# Interface edits in a minibinder against the bacterial ribonuclease P protein

The target was the protein component of bacterial ribonuclease P, the enzyme that removes the 5′ leader from precursor transfer RNA. Its site combined a largely hydrophobic face of the N-terminal helix with a basic surface formed by a later helix and nearby loops.

Target sequence: MAEQEHRLVTGIFLLSDNAYTKADRLRKRSEFVQVSQQGRKVQNRYFIACYCPGQNSASRIGITVTKRVGKAVTRNRIKRIVREHFRLNRKCTQPYLDINVIAKKEAVDLTSEEMFHSLNGLFEKIKRACCH

Starting binder, 84 residues: HNMSDEEKLAYMKRRVELVKAFAEASGTERMLDAYETVEDFYGAFQEAVEDNSDEKEEVFEEFNKQYKRALKTMEEILEAKANQ

Folding the sequences together gives this model.
Amino acid sequence: MAEQEHRLVTGIFLLSDNAYTKADRLRKRSEFVQVSQQGRKVQNRYFIACYCPGQNSASRIGITVTKRVGKAVTRNRIKRIVREHFRLNRKCTQPYLDINVIAKKEAVDLTSEEMFHSLNGLFEKIKRACCH
Amino acid sequence: HNMSDEEKLAYMKRRVELVKAFAEASGTERMLDAYETVEDFYGAFQEAVEDNSDEKEEVFEEFNKQYKRALKTMEEILEAKANQ
């Protein structure tokens, strides 16, 4: 473990010489909480999406899973799956949106595949709403 | 060997910082997702400590699992770079 970690620190240095990651990919959650207060909503059985026009050249996602949904491990599983879905499916070219996805308690027992299917439907509702 | 909650927090914080640094240096979405995952479990452990929740041990174990996965992803990225 410690030896592996030391080797990986060296790897960071090598990567930094060749690539520089912009911090704009790591967004504050507080920005996405504001979307839920002022944005438009769509929902299905498992999720609510609040969205508003983004101020950036790419759509951004926040994920809200409250303690009422489940235990911390369960909440983080849902967050990971939603992030993965967004990463794989973020090809909406216009308009760019700030989106907060809110998990309902019913999402707890979904498999990853079922959750992807539900999220596909949710994002299609956003697309239809934005394009009239 | 039993670590205190404070020792576990320091242990986790150091590892989150390593994953964060690698994610920023690599620029890969896989590492960005890994960073967000370990950061979430660190936050969940902080909450469990503050709330005196019976979830603390499960959250710590899951953090370690996700950290191990992050390390594997880091090695894969470095290996791919070395083969270019």

Helix 1 and the end of helix 3 of the binder covered target L8, I12 and L15, while acidic residues on helix 2 faced target K67, R75, R83 and R87. All structures and binding outcomes were computed, not measured, and may be mistaken. Each variant was compared with the best design up to that point, called the parent sequence.

## The N-terminal helix and the surface around target A72

The first variant combined F to M at position 22 with E to R at position 75. Binder F22 had rested against target I12 and L15, and E75 had hydrogen-bonded to target Q4. The predicted affinity roughly equalled that of the parent sequence, which was retained. M22 lay against target L8 and I12, and R75 only grazed Q4 and L8. Methionine may have preserved enough hydrophobic cover, although the edits were not separated.

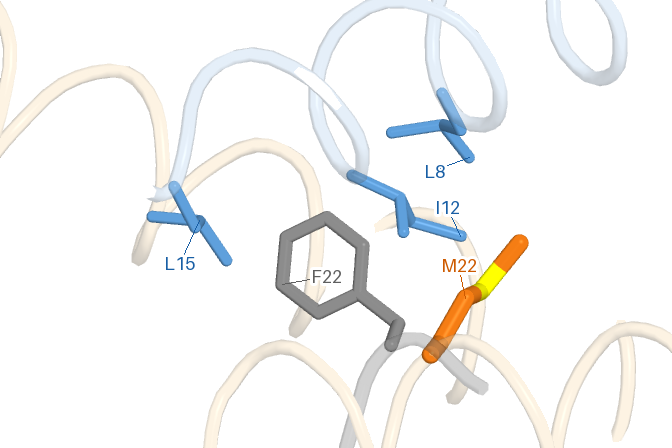
F to M at position 22 beside target L8, I12 and L15, with the old side chain gray, the new one orange and target residues blue. In every panel, a dashed line is a polar contact in that particular model; the description keeps to bonds found in a majority of the models.

The same phenylalanine, on target I12 and L15, was next edited alone, F to I at position 22. This variant was likely to bind about as well as the parent sequence and was set aside. I22 reached only target I12, suggesting that the position did not require an aromatic ring.

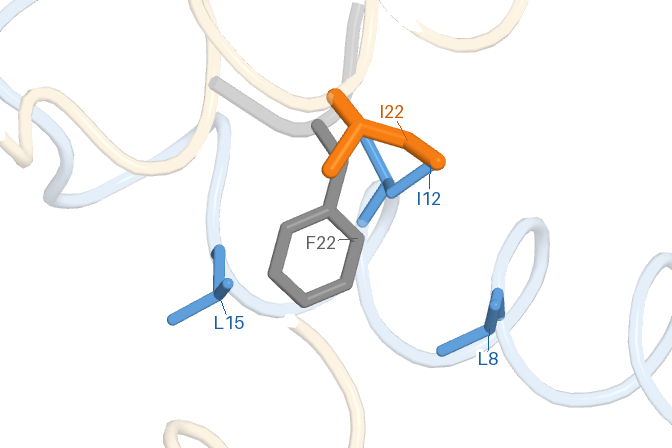
F to I at position 22, with target L8, I12 and L15.

E to Y at position 55 replaced a helix 3 glutamate that hydrogen-bonded to the backbone of target A72. With this edit, the binder was expected to bind less tightly, and E55 was kept. The complex could not be modelled reliably, but a bulky, neutral ring plausibly substituted poorly for the carboxylate.

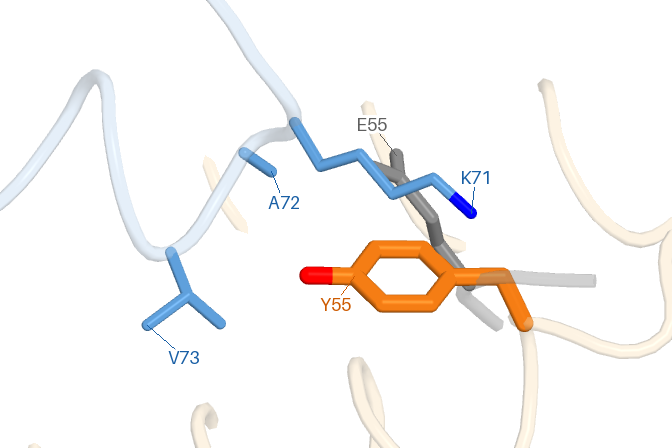
E to Y at position 55, with target K71, A72 and V73.

E to P at position 75 removed the helix 3 side chain bonded to target Q4. Computed affinity approximately matched that of the parent sequence, and the edit was not kept. P75 found no stable partner, and the binder shifted, gaining a salt bridge from its E36 to target R80 while losing those from its D33 and D40. Gains and losses may have offset each other.

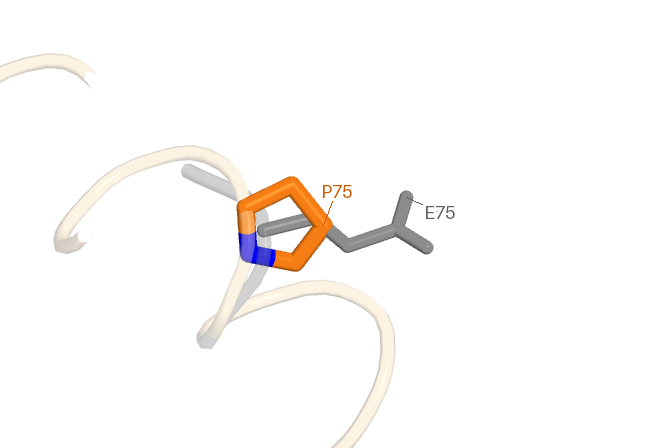
E to P at position 75, with the old binder superimposed on the new pose.

A to D at position 44 altered a helix 2 residue that had only brushed target A72 and N76. The edit made for a better predicted binder, and this variant became the parent sequence. D44 sat against target A72 and formed a salt bridge with R75, which binder E47 gave up. Aspartate probably helped by supplying close packing and a complementary charge from the same position.

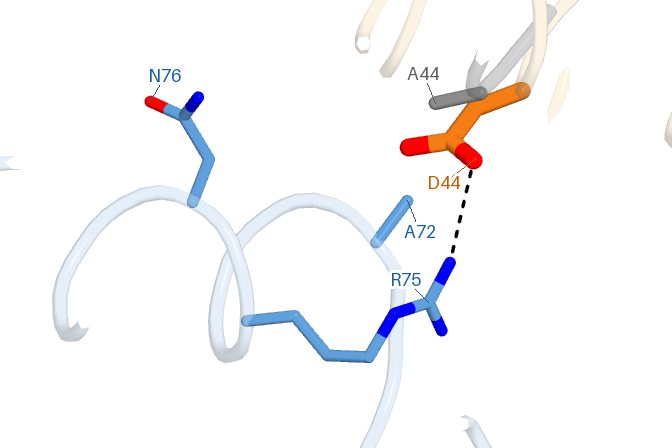
A to D at position 44, with target A72, R75 and N76.

## Binder helix 1 and the neighbouring target loop

E to R at position 24 was paired with E to K at position 58. Binder E24 had marginal contact with target T21, and E58, on helix 3, lay against target V73. The predicted affinity trailed that of the parent sequence, and both edits were dropped. No dependable binding arrangement emerged. Repulsion from the basic target was a reasonable explanation, though neither charge reversal could be singled out.

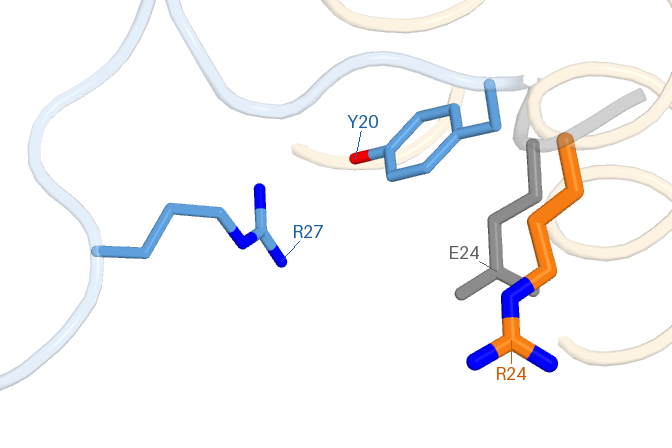
E to R at position 24, with target Y20 and R27.

K to E at position 20 changed a residue without a lasting target contact. The variant was likely to bind about as avidly as the parent sequence and was not adopted. Binder E20 and E24 both formed salt bridges with target K22, but such peripheral pairs may have been too exposed to water to add much.

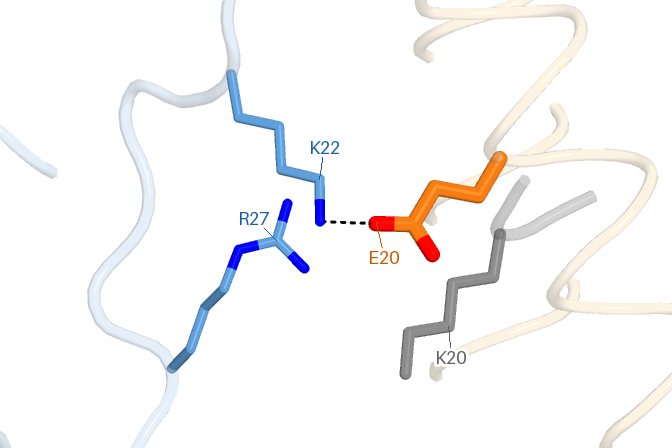
K to E at position 20, with target K22 and R27.

A to E at position 25 enlarged a side chain that touched target L15. The binder was expected to bind about as tightly as before, so alanine stayed. E25 contacted target I12 as well as L15, and the cost of placing a charge near these nonpolar groups perhaps cancelled the added packing.

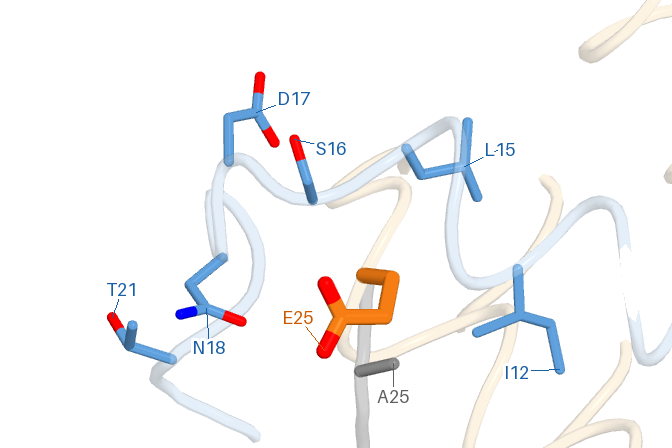
A to E at position 25, with target I12, L15, S16, D17, N18 and T21.

E to A at position 24 shortened the glutamate that skimmed target T21. Modelled affinity was essentially level with that of the parent sequence, which remained in place. Binder A24 met target A23, while binder E36 lost its salt bridge to target R25. The acid at position 24 therefore appeared dispensable.

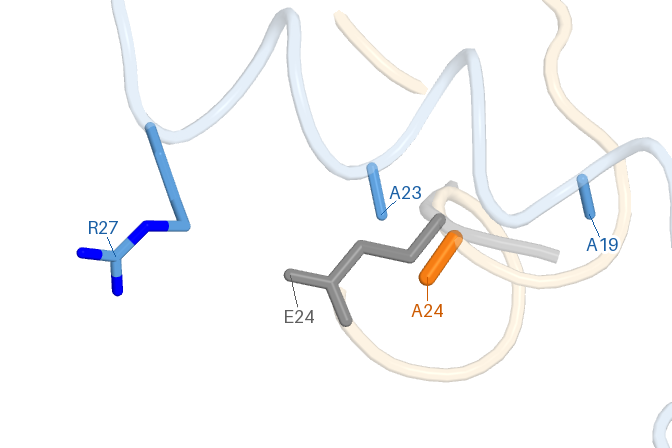
E to A at position 24, with target A19, A23 and R27.

## The hydrophobic patch and target R83

M to F at position 74 replaced a helix 3 residue lying against target L8. In the prediction this made for a largely unchanged binder, and it was not carried forward. F74 spread across target L8, G11, I12 and L15, but binder F22 lost target L15 and binder L18 lost target E5. The ring seemed to redistribute packing without improving it.

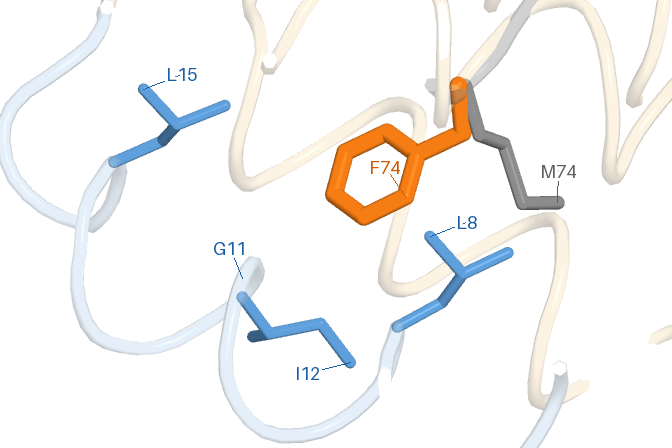
M to F at position 74, with target L8, G11, I12 and L15.

E to Q at position 36 came with L to Q at position 78. Binder E36 had formed salt bridges with target R25 and R83, and L78 had covered target G11 and L15. The computed affinity was close to that of the parent sequence, and neither edit was kept. Q36 hydrogen-bonded to target R83 and Q78 leaned on target L8, which may have compensated for the losses.

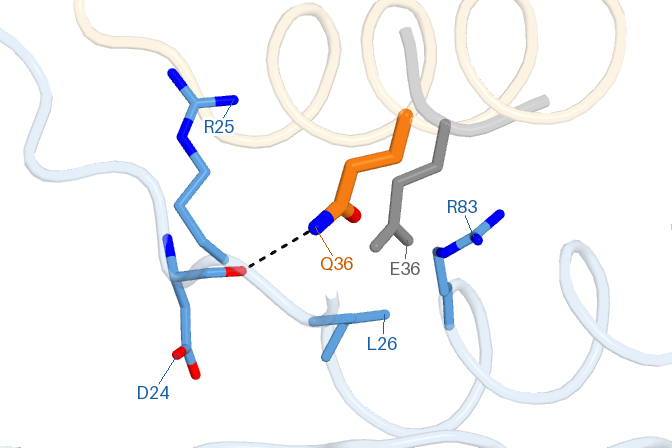
E to Q at position 36, with target D24, R25, L26 and R83.

K to L at position 20 again replaced the helix 1 lysine that lacked a stable partner. This variant was likely to bind about as well as the parent sequence and was set aside. L20 also stayed free of the target, consistent with a position that contributed little.

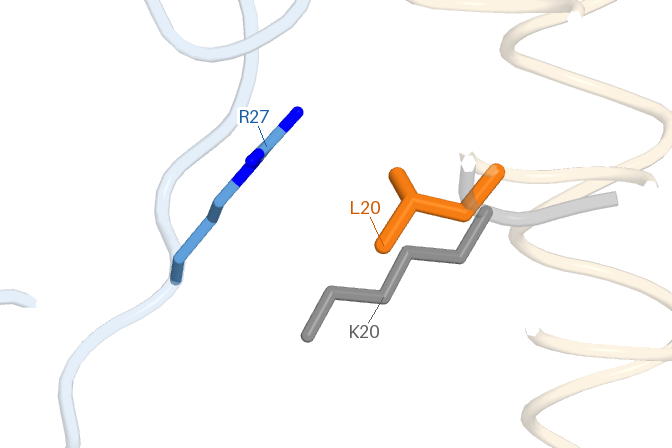
K to L at position 20, with target R27.

T to N at position 37 was combined with M to Y at position 74. Binder T37, on helix 2, had hydrogen-bonded to target R83, and M74 had touched target L8. With these edits, the binder was expected to bind far more tightly, and both entered the parent sequence. N37 made only glancing contact with target N76, R80 and R83. Y74 lay against target L8 and L15 and hydrogen-bonded to the backbone of I12, while binder E58 gained a salt bridge to target K71. Because phenylalanine had made little difference, the tyrosine hydroxyl was a plausible contributor, but neither edit was tested alone.

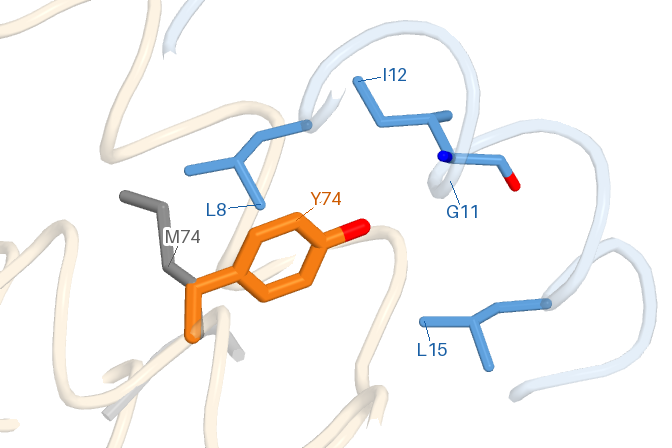
M to Y at position 74, with target L8, G11, I12 and L15.

## The target's basic helix and the interface margins

R to K at position 30 exchanged a helix 2 residue resting against target R87. Predicted affinity about matched that of the parent sequence, so arginine stayed. K30 kept the same contact and charge, which probably explained the similarity.

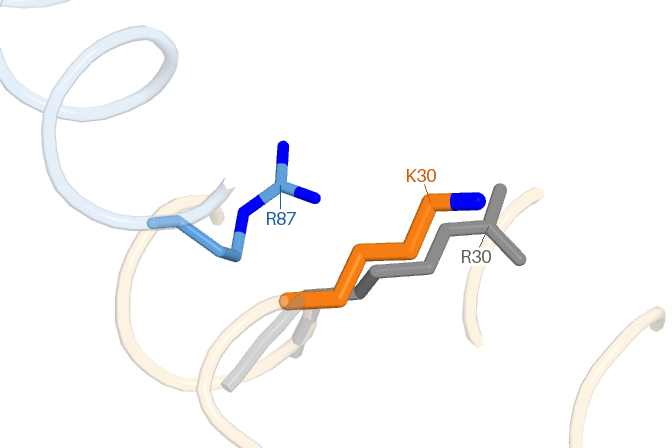
R to K at position 30, with target R87.

D to E at position 44 lengthened the acid that touched target A72, paired with R75 and hydrogen-bonded to N76. This made for a worse predicted binder, and D44 was retained. E44 kept target A72 and R75 and added a salt bridge to K79, but lost the bond to N76. The shorter, less flexible acid may have fitted better, even though the longer one reached an additional charge.

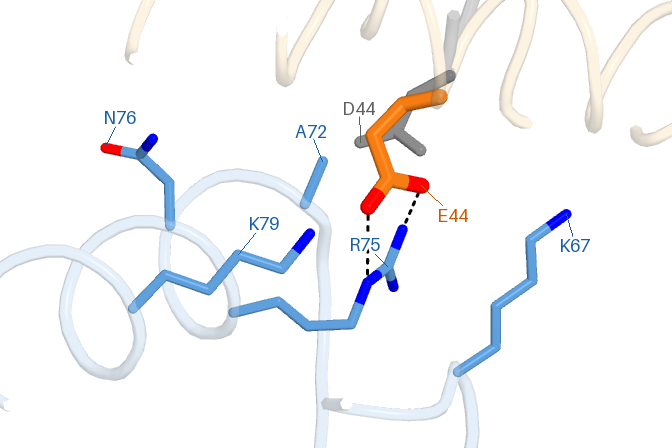
D to E at position 44, with target K67, A72, R75, N76 and K79.

R to D at position 30 and D to L at position 44 together replaced the residue beside target R87 and the acid engaging target A72, R75 and N76. The predicted affinity fell far behind that of the parent sequence, and the pair was discarded. The binder could not be placed with confidence. Losing the charge opposite target R75 was a plausible cause, although an effect of D30 could not be excluded.

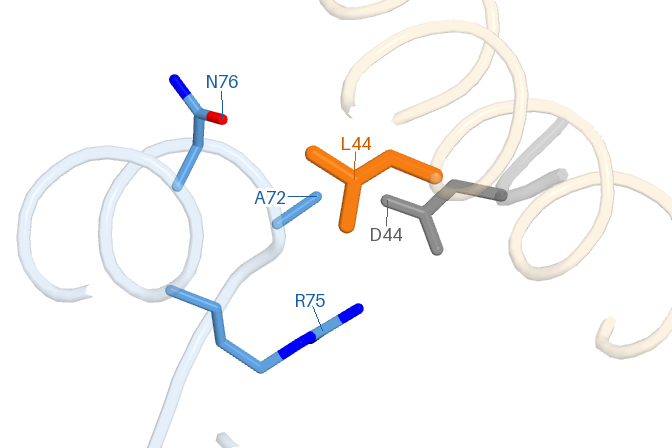
D to L at position 44, with target A72, R75 and N76.

E to D at position 55 and E to D at position 62 shortened two helix 3 acids. E55 had contacted target K71 and the A72 backbone, and E62 had lain against target V73. The variant was likely to bind much less avidly than the parent sequence and was rejected. D62 still met target V73, but D55 scarcely reached K71 and A72, and binder E58 lost its salt bridge to target K71. With charge conserved, reach appeared to matter. This agreed with the tyrosine result at position 55, although position 62 may also have contributed.

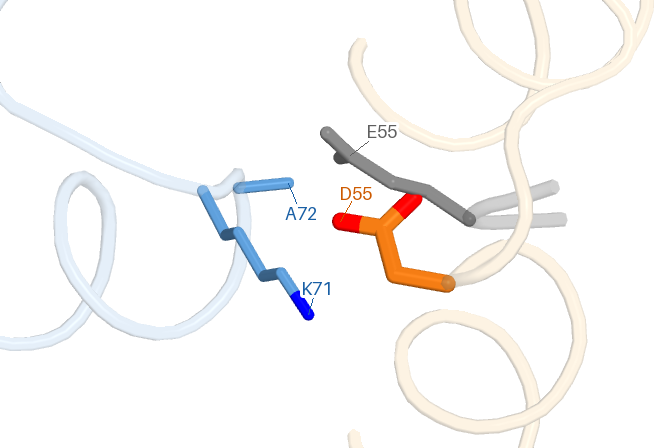
E to D at position 55, with target K71 and A72.

F to L at position 41 replaced a helix 2 ring lying on target V73 and N76. With leucine, the binder was expected to bind far more tightly, and this variant became the parent sequence. L41 touched only target N76. Binder N37 now hydrogen-bonded to target R83 and made a backbone hydrogen bond with target N76, and binder L32 met target R25. The smaller side chain may have let helix 2 settle more favorably. Binder D44 lost its bond to target N76, so that bond was apparently not essential.

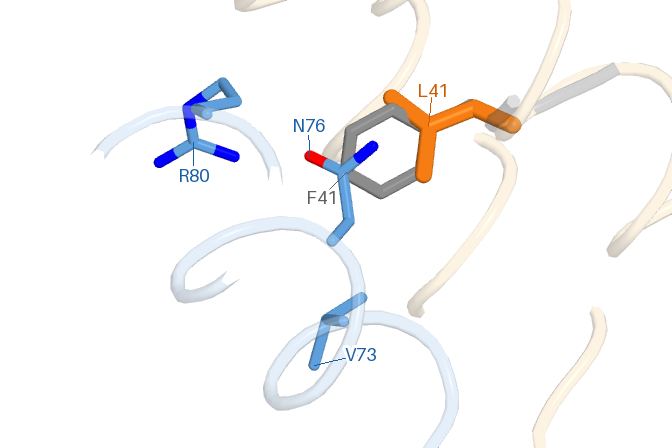
F to L at position 41, with target V73, N76 and R80.

K to Q at position 13 changed a helix 1 residue with no persistent target contact. Computed affinity stayed near that of the parent sequence, and the edit was not kept. Q13 likewise found no partner. Binder E36 gained a salt bridge to target R27, a change that the contacts at position 13 did not explain.

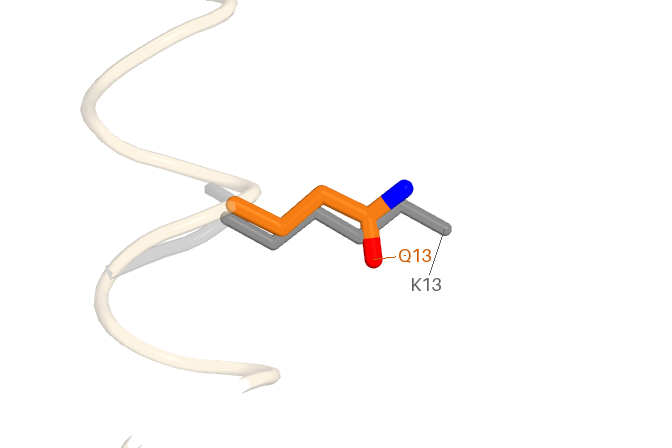
K to Q at position 13 of the binder.

## The interface as a whole

The best design carried T to N at position 37, F to L at position 41, A to D at position 44 and M to Y at position 74. It was predicted to bind far better than the starting binder, with a confidently modelled interface.

Final binder: HNMSDEEKLAYMKRRVELVKAFAEASGTERMLDAYENVEDLYGDFQEAVEDNSDEKEEVFEEFNKQYKRALKTYEEILEAKANQ

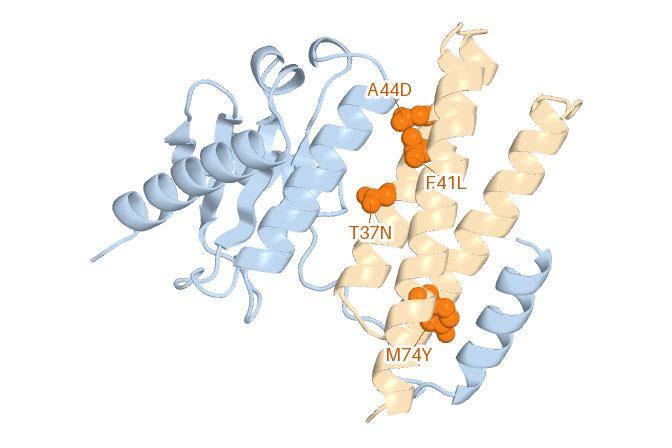
The final complex, with the target pale blue, the binder pale orange and side chains that differ from the start as orange spheres.

On the target's basic surface, the predictions favored binder acids of particular lengths: aspartate at position 44 against target R75, and glutamates at positions 55 and 62 around target K71, A72 and V73. They also favored leucine over phenylalanine at position 41, beside target N76. On the hydrophobic patch, they favored tyrosine at position 74, which combined packing with a backbone hydrogen bond, though it was tested only together with asparagine at position 37, near target R83. Position 22 accepted other sizeable nonpolar side chains, while edits at peripheral positions 13 and 20 made little difference.

The predictions argued against lengthening the acid at position 44, placing tyrosine at 55, shortening the acids at 55 and 62 together, making both 24 and 58 basic, or pairing leucine at 44 with aspartate at 30. Overall, they favored side chains whose size and reach fitted the site, and an added salt bridge or broader packing was not sufficient on its own.